Target, fluoroacetyl-CoA thioesterase: MVDFARYIPPDASAETQRRVSKAMSVNPPRRPGGEVLSTPALVLVMERTCVRACQRYLPPGFTTVGYHLDVRHLAPLRMGEVVRVRARLEALEGNKLTFQVEAFGPNGQKIGEGIHRRAIIPIKG

Starting antibody Fv, with each chain numbered sequentially: VH: QVQLVESGPGRVKPSQTLSLTCTVSGDSVSRSTAFWNWIRQPAGKELEWIGRIFHGDITNYNPSLKSRVTISVDRSKNEFSLTLNSVTAADTAVYFCGRVQNENVLDYWGQGTLVTVSS VL: AIQMTQSPSTLSASVGDRVTITCRASQDIDEMLAWYQQKPGKAPKLLIYDASILASGVPTRFSGSGSGTEFTLTISSLQPDDFASYYCQQDFRYITFGRGTKVEIK

Backbone model:
Amino acid sequence: MVDFARYIPPDASAETQRRVSKAMSVNPPRRPGGEVLSTPALVLVMERTCVRACQRYLPPGFTTVGYHLDVRHLAPLRMGEVVRVRARLEALEGNKLTFQVEAFGPNGQKIGEGIHRRAIIPIKG
Amino acid sequence: QVQLVESGPGRVKPSQTLSLTCTVSGDSVSRSTAFWNWIRQPAGKELEWIGRIFHGDITNYNPSLKSRVTISVDRSKNEFSLTLNSVTAADTAVYFCGRVQNENVLDYWGQGTLVTVSS
Amino acid sequence: AIQMTQSPSTLSASVGDRVTITCRASQDIDEMLAWYQQKPGKAPKLLIYDASILASGVPTRFSGSGSGTEFTLTISSLQPDDFASYYCQQDFRYITFGRGTKVEIK
Repeated sequence: MVDFARYIPPDASAETQRRVSKAMSVNPPRRPGGEVLSTPALVLVMERTCVRACQRYLPPGFTTVGYHLDVRHLAPLRMGEVVRVRARLEALEGNKLTFQVEAFGPNGQKIGEGIHRRAIIPIKG
Repeated sequence: QVQLVESGPGRVKPSQTLSLTCTVSGDSVSRSTAFWNWIRQPAGKELEWIGRIFHGDITNYNPSLKSRVTISVDRSKNEFSLTLNSVTAADTAVYFCGRVQNENVLDYWGQGTLVTVSS
Repeated sequence: AIQMTQSPSTLSASVGDRVTITCRASQDIDEMLAWYQQKPGKAPKLLIYDASILASGVPTRFSGSGSGTEFTLTISSLQPDDFASYYCQQDFRYITFGRGTKVEIK
């Protein structure tokens, strides 16, 4: 068994920023200017931020797959605004990674938060 | 502020060993979340990643250079070094050191140092 | 290794032109792509990271887009300071650069 703790630091983290595009948006009122960041798009950015936090440390021949999300979408964010997402490694147990994730909008408003878990697997597995 | 400075001989004879050092200020070469990289660029040609070191001892090398490359850290001097064995004229290039951190990009580069391989 | 195919290799343009440079990854790299500007005799300078986020101090005429395997750098109105070489770089798995695009005065 590869000792993944040798590669992935206990303080592994990442931060990403995304401008909310039309593709990332929903418009429940169905009117001009009603586009806001969708929950699935927020969750996708959160997941990708967790990948970013660990991918570059992995030994050759390994990747990760996500298997758990527990996320709260706390506030809307308009199309054209920037979501800032932070992921922090909370635990590495065997081949399992647990991340704390937070998302912020303008002026530090919290947009969402949660937990994401990933398993380290062989690329040919 | 973070600064990286390459140093080493400007000229190396063919078949000899090229050795370069990158001196780091404003950060630690031992910091667990940073990657310390060497990149080179022959005159008028493309950037080529040579390799990196992190955690003070874990290395990854460009497969095309792997058999000839060693990257190491000197914690006491806060430096990391490149050794490239058996050089030829094809190894003539400007050599840069660089840091990768939170944005997964080379956010700080040294100024570059030209190494010429000639008799 | 992840190969980065950058096009065009050379581009002639005039001040005020809209310039578009593309970069294709040999596999899905999510949005883990950076763009650098390099002037002769200088180290590269980071322009864009995460495919679309401007680095600090970079003028807003620069923009990036794309995800997965296809990425674009756009300069909306070319300025004299923008005649330089541009490189894409993936950091999904190690580091691979595109071959560069030289933007020249027409």

All structures and binding outcomes here are computed predictions, with no laboratory measurement behind them.

## Variant 1

The first variant is heavy T33I + heavy R52I + light D50Y. Heavy Thr33 touches target Asp11 and hydrogen-bonds to the backbone of target Tyr57, heavy Arg52 bonds to the backbone of target Arg56, and light Asp50 forms a salt bridge with target Arg52.

The predicted effect is strongly negative, so the starting design remains the running best. The variant cannot be placed reliably on the target. Losing the salt bridge may contribute, but no single swap can be blamed.

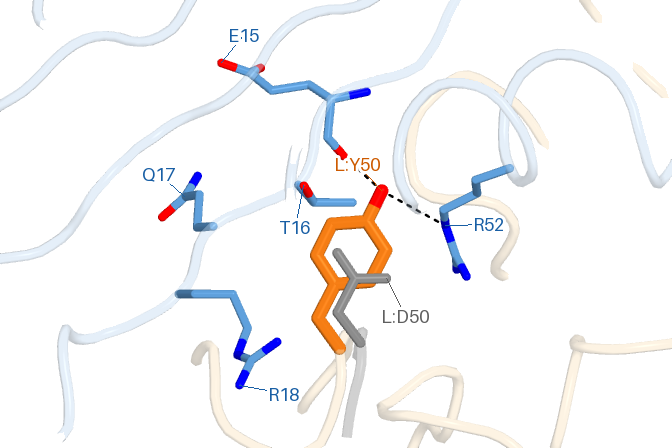
Light D50Y is shown near target Gln17 and Arg52, with the old side chain gray, the new one orange and target residues blue. Dashes in these pictures mark polar contacts in a single prediction; the description keeps to bonds found in a majority of the models.

## Variant 2

Heavy Q101G + N104S shrinks two CDR-H3 residues. Gln101 bonds to target Arg56 through its backbone, while Asn104 lies against target Arg52 and Arg56 and hydrogen-bonds to the latter.

The pair has a positive predicted effect and becomes the running best. Both bonds to target Arg56 survive, and light Phe92 gains a backbone bond to target Gln55, although heavy Asp57 loses its salt bridge with target Arg6. Smaller residues may fit more easily around the arginines.

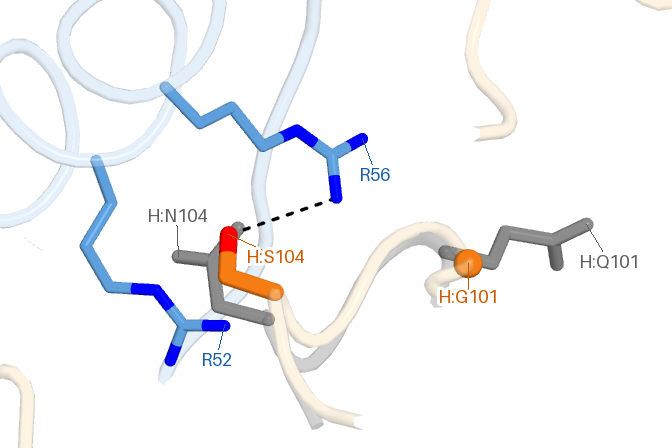
Heavy Q101G + N104S is shown with target Arg52 and Arg56.

## Variant 3

Next comes heavy S32Y + heavy R52W + light R93S. Heavy Ser32 touches target Pro9 and hydrogen-bonds to target Asp11, heavy Arg52 holds the backbone of target Arg56, and light Arg93 grazes target Ile123.

A large negative effect is predicted, and the swaps are dropped. No dependable bound structure emerges, so crowding by the two new aromatic side chains is only a guess.

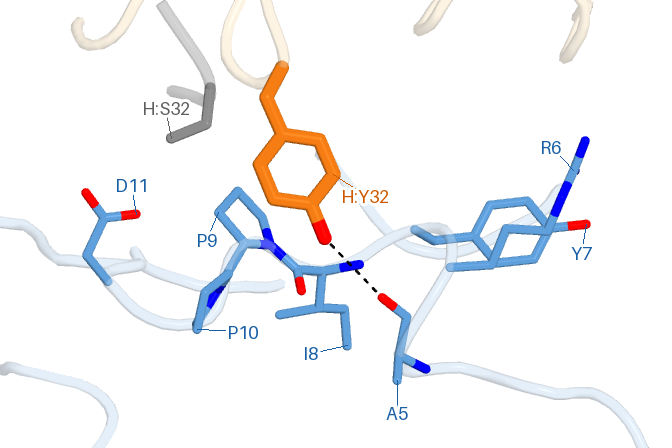
Heavy S32Y is shown beside target Ala5 through Asp11.

## Variant 4

Heavy S32T + S104R replaces two serines that hydrogen-bond to target Asp11 and Arg56, respectively.

The predicted effect is negative, and the running best stands. Heavy Thr32 touches target Pro9 but lacks the bond to Asp11. Heavy Arg104 reaches the backbone of target Ser13, yet brings its positive charge close to target Arg56. The lost bond or the repulsion could outweigh the salt bridges gained elsewhere.

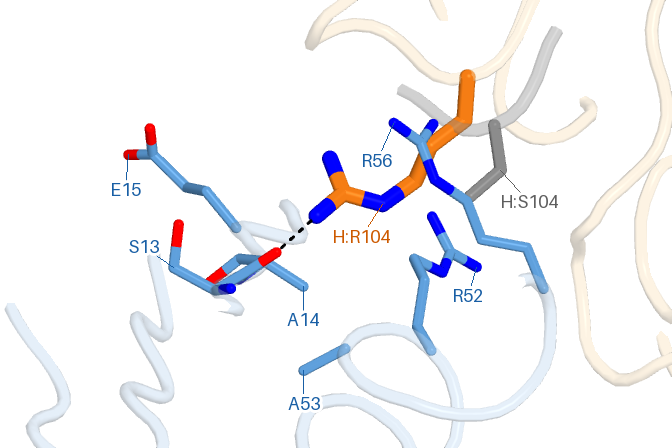
Heavy S104R is shown with target Ser13, Ala14, Arg52 and Arg56.

## Variant 5

Heavy H55Y changes a CDR-H2 histidine that rests on target Tyr7 and Pro9.

With a positive predicted effect, this becomes the running best. The tyrosine spreads across target Arg6, Tyr7, Ile8 and Pro9, and a few contacts appear elsewhere. Its larger ring probably buries more of this stretch, where a helix gives way to a loop.

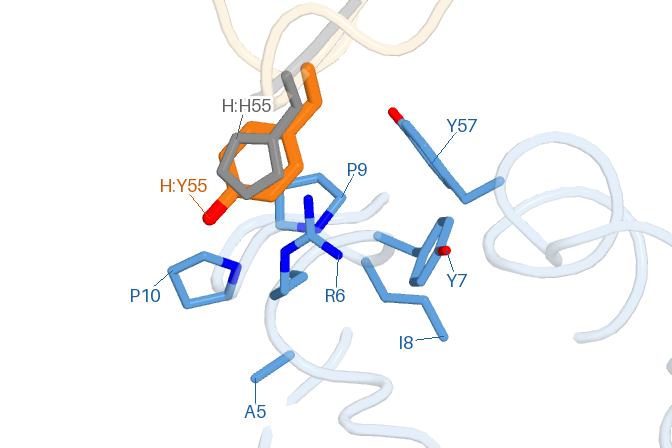
Heavy H55Y is shown against target Arg6 through Pro9.

## Variant 6

Heavy Y55V puts a short, branched side chain in place of the ring covering target Arg6 through Pro9.

The swap is predicted to have a negative effect, so tyrosine stays. Valine only brushes target Arg6 and Tyr7, suggesting that a hydrophobic side chain here also needs reach.

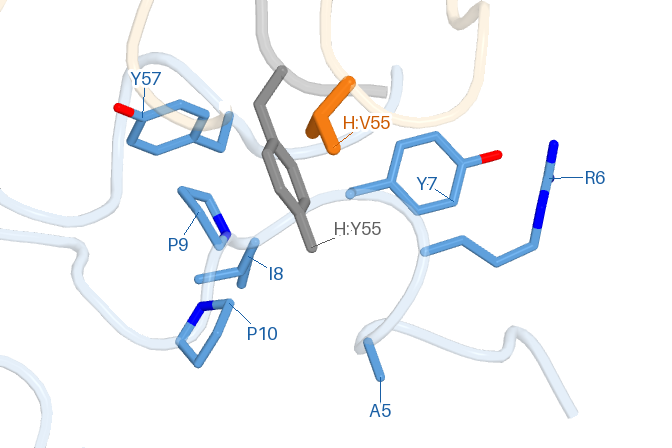
Heavy Y55V is shown near target Arg6, Tyr7 and Pro9.

## Variant 7

This variant combines heavy R52I + Y55R + S104N. On the target, the old arginine bonds to the Arg56 backbone, the tyrosine covers Arg6 through Pro9, and the serine touches Arg52 and bonds to Arg56.

The predicted effect is roughly neutral, and the running best is kept. Heavy Ile52 has no lasting contact and heavy Asn104 only faint ones. Heavy Arg55, however, touches target Pro9 and bonds to the backbone of target Ala5, Arg6 and Ile8. A long hydrogen-bond donor may substitute for the ring, though gains and losses could be cancelling.

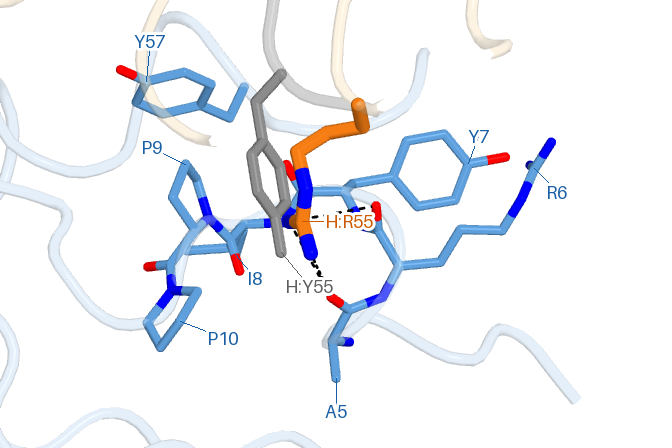
Heavy Y55R is shown along target Ala5 through Pro10.

## Variant 8

Heavy Y55F + heavy G101E + light M32K alters the ring on target Arg6 through Pro9, the glycine whose backbone bonds to target Arg56, and a methionine lying against target Arg52.

Here the predicted effect is strongly negative, and nothing is carried forward. Heavy Phe55 and Glu101 preserve the earlier contacts, whereas light Lys32 sets a positive charge beside target Arg52. Repulsion is the likeliest explanation, although that swap is not tested alone.

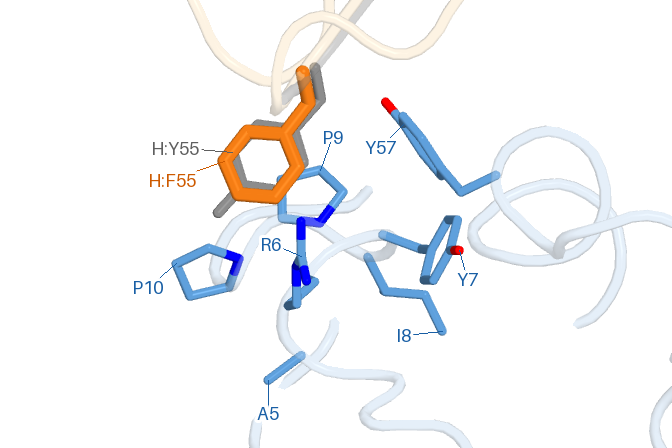
Heavy Y55F is shown with target Arg6 through Pro9.

## Variant 9

Heavy F54M exchanges a CDR-H2 ring that leans on target Tyr57 for a flexible side chain.

The predicted effect is positive, and methionine joins the running best. It touches the same tyrosine, so the contacts do not explain the gain; it may simply fit more snugly.

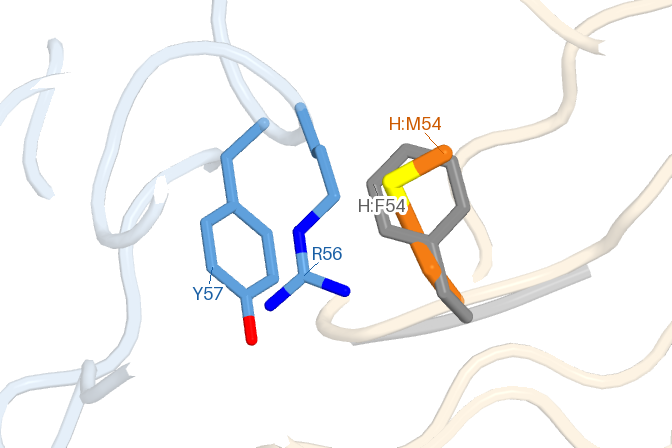
Heavy F54M is shown beside target Arg56 and Tyr57.

## Variant 10

Heavy R52G removes the side chain that bonds to the backbone of target Arg56.

Little change is predicted, and the running best keeps its arginine. Glycine makes no stable contact, but the backbone of heavy Thr33 picks up bonds to target Arg56 and Tyr57 as some other contacts fade. The arginine's bond appears dispensable, perhaps because its neighbours adjust.

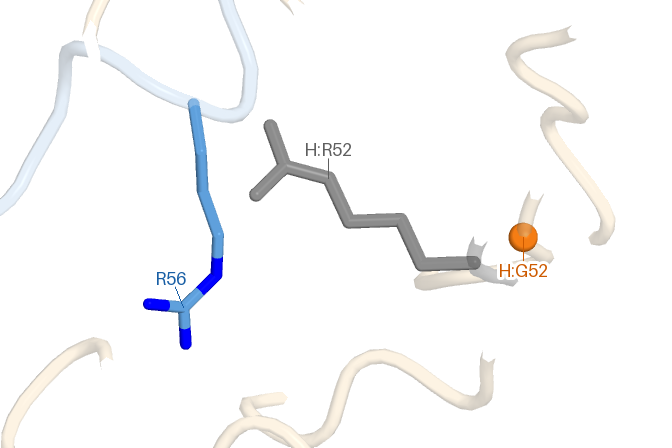
Heavy R52G is shown with target Arg56.

## Variant 11

Heavy T33F enlarges a CDR-H1 residue that sits against target Asp11.

This swap has a large negative predicted effect and is discarded. Phenylalanine merely skims target Asp11, Ser13 and Tyr57. A bulky nonpolar ring probably cannot settle into the polar spot that threonine occupies.

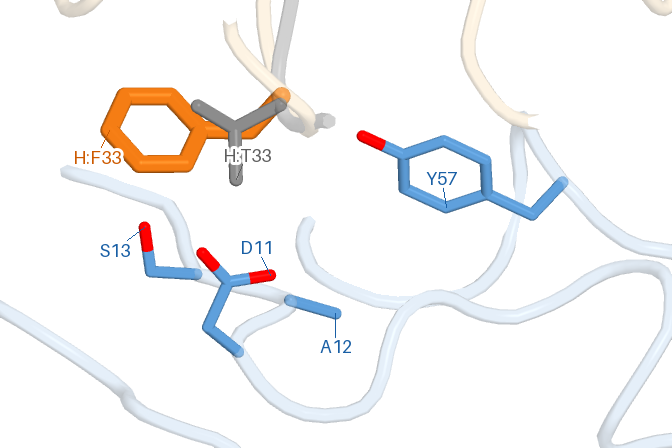
Heavy T33F is shown near target Asp11, Ser13 and Tyr57.

## Variant 12

In heavy Y55N + G56K + S104P, the outgoing tyrosine covers target Tyr7 through Pro9, the glycine grazes target Arg6, and the serine touches target Arg52 and bonds to target Arg56.

The predicted effect is strongly negative, leaving the running best unchanged. Heavy Asn55 and Lys56 make no lasting contact, heavy Pro104 scarcely meets the arginines, and CDR-H1 loses its hold on target Asp11. The combination seems to loosen several parts of the interface at once.

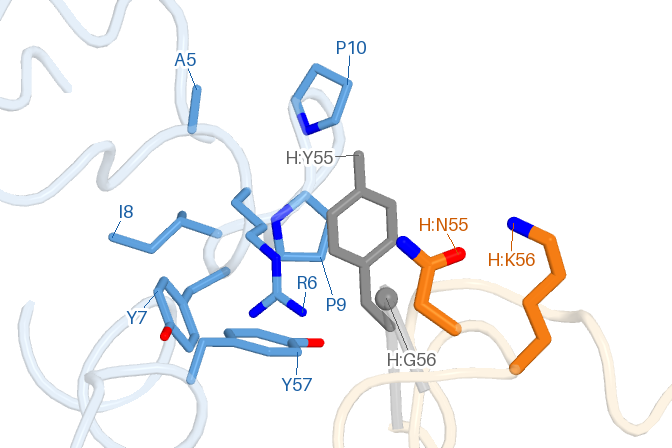
Heavy Y55N + G56K is shown beside target Arg6 through Pro9.

## Variant 13

Heavy S104I + light S52T replaces the serine next to target Arg52 and Arg56, along with a CDR-L2 serine that just reaches target Arg19.

The predicted effect is about neutral, and neither swap is kept. Heavy Ile104 lies against both arginines without a hydrogen bond, and light Thr52 has no consistent contact. Nonpolar packing may make up for the missing bond.

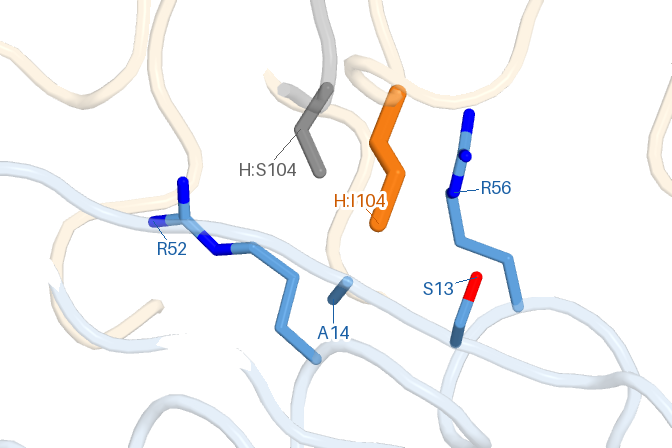
Heavy S104I is shown with target Arg52 and Arg56.

## Variant 14

Heavy N102P + light F92V + light Y94W changes both CDR3 loops. Heavy Asn102 brushes target Ser13 through Glu15, Arg52 and Arg56, light Phe92 grazes target Gln55, and light Tyr94 has no regular partner on the target.

Together the swaps have a positive predicted effect and enter the running best. Heavy Pro102 rests on target Ala14 and forms a backbone-to-backbone bond with target Glu15. The backbone of light Val92 bonds to target Gln55, which light Arg93 now also touches, while light Trp94 remains unengaged. Proline may steady its loop, but the credit cannot be divided among the swaps.

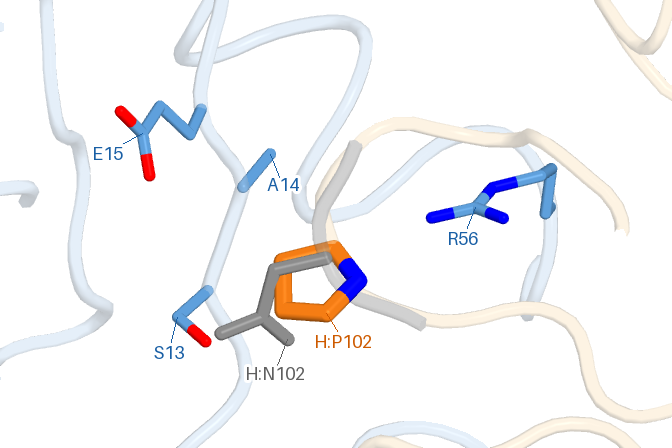
Heavy N102P is shown near target Ser13, Ala14, Glu15 and Arg56.

## What the target wants

Variant 14 is the best overall and is predicted to bind far better than the start. It carries heavy F54M + H55Y + Q101G + N102P + N104S and light F92V + Y94W.

Final sequence: VH: QVQLVESGPGRVKPSQTLSLTCTVSGDSVSRSTAFWNWIRQPAGKELEWIGRIMYGDITNYNPSLKSRVTISVDRSKNEFSLTLNSVTAADTAVYFCGRVGPESVLDYWGQGTLVTVSS VL: AIQMTQSPSTLSASVGDRVTITCRASQDIDEMLAWYQQKPGKAPKLLIYDASILASGVPTRFSGSGSGTEFTLTISSLQPDDFASYYCQQDVRWITFGRGTKVEIK

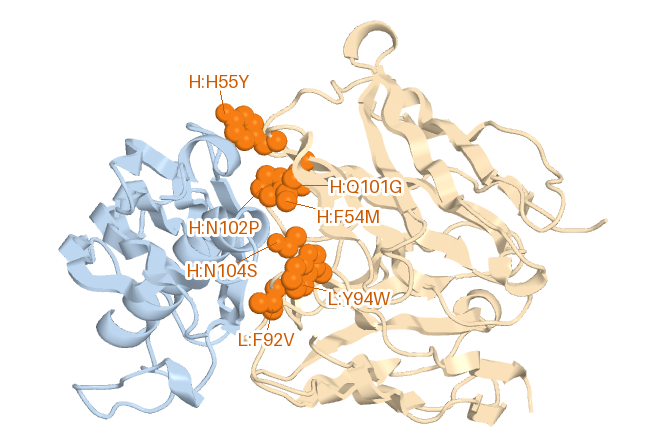
The final complex is shown with the target pale blue, the binder pale orange and the changed side chains as orange spheres.

The predictions favor acidic residues facing the target's arginines: light Asp30, Glu31, Asp50 and Asp91 between them pair with target Arg18, Arg48, Arg52 and Arg56. Uncharged light Met32 and heavy Ser104 sit alongside. In CDR-H3, heavy Gly101 and Pro102 supply backbone bonds, though each is favored only as part of a combination.

Heavy position 55 does best with a side chain long enough to reach target Tyr7 through Pro9, such as tyrosine or possibly arginine. Methionine is preferred to phenylalanine at heavy 54, against target Tyr57, and small, polar heavy Ser32 and Thr33 suit target Asp11.

The predictions argue against a bulky ring at heavy 33 and a short side chain at heavy 55. On the less direct evidence of combined swaps, they also discourage positive charge at light 32 or heavy 104, next to the target's arginines.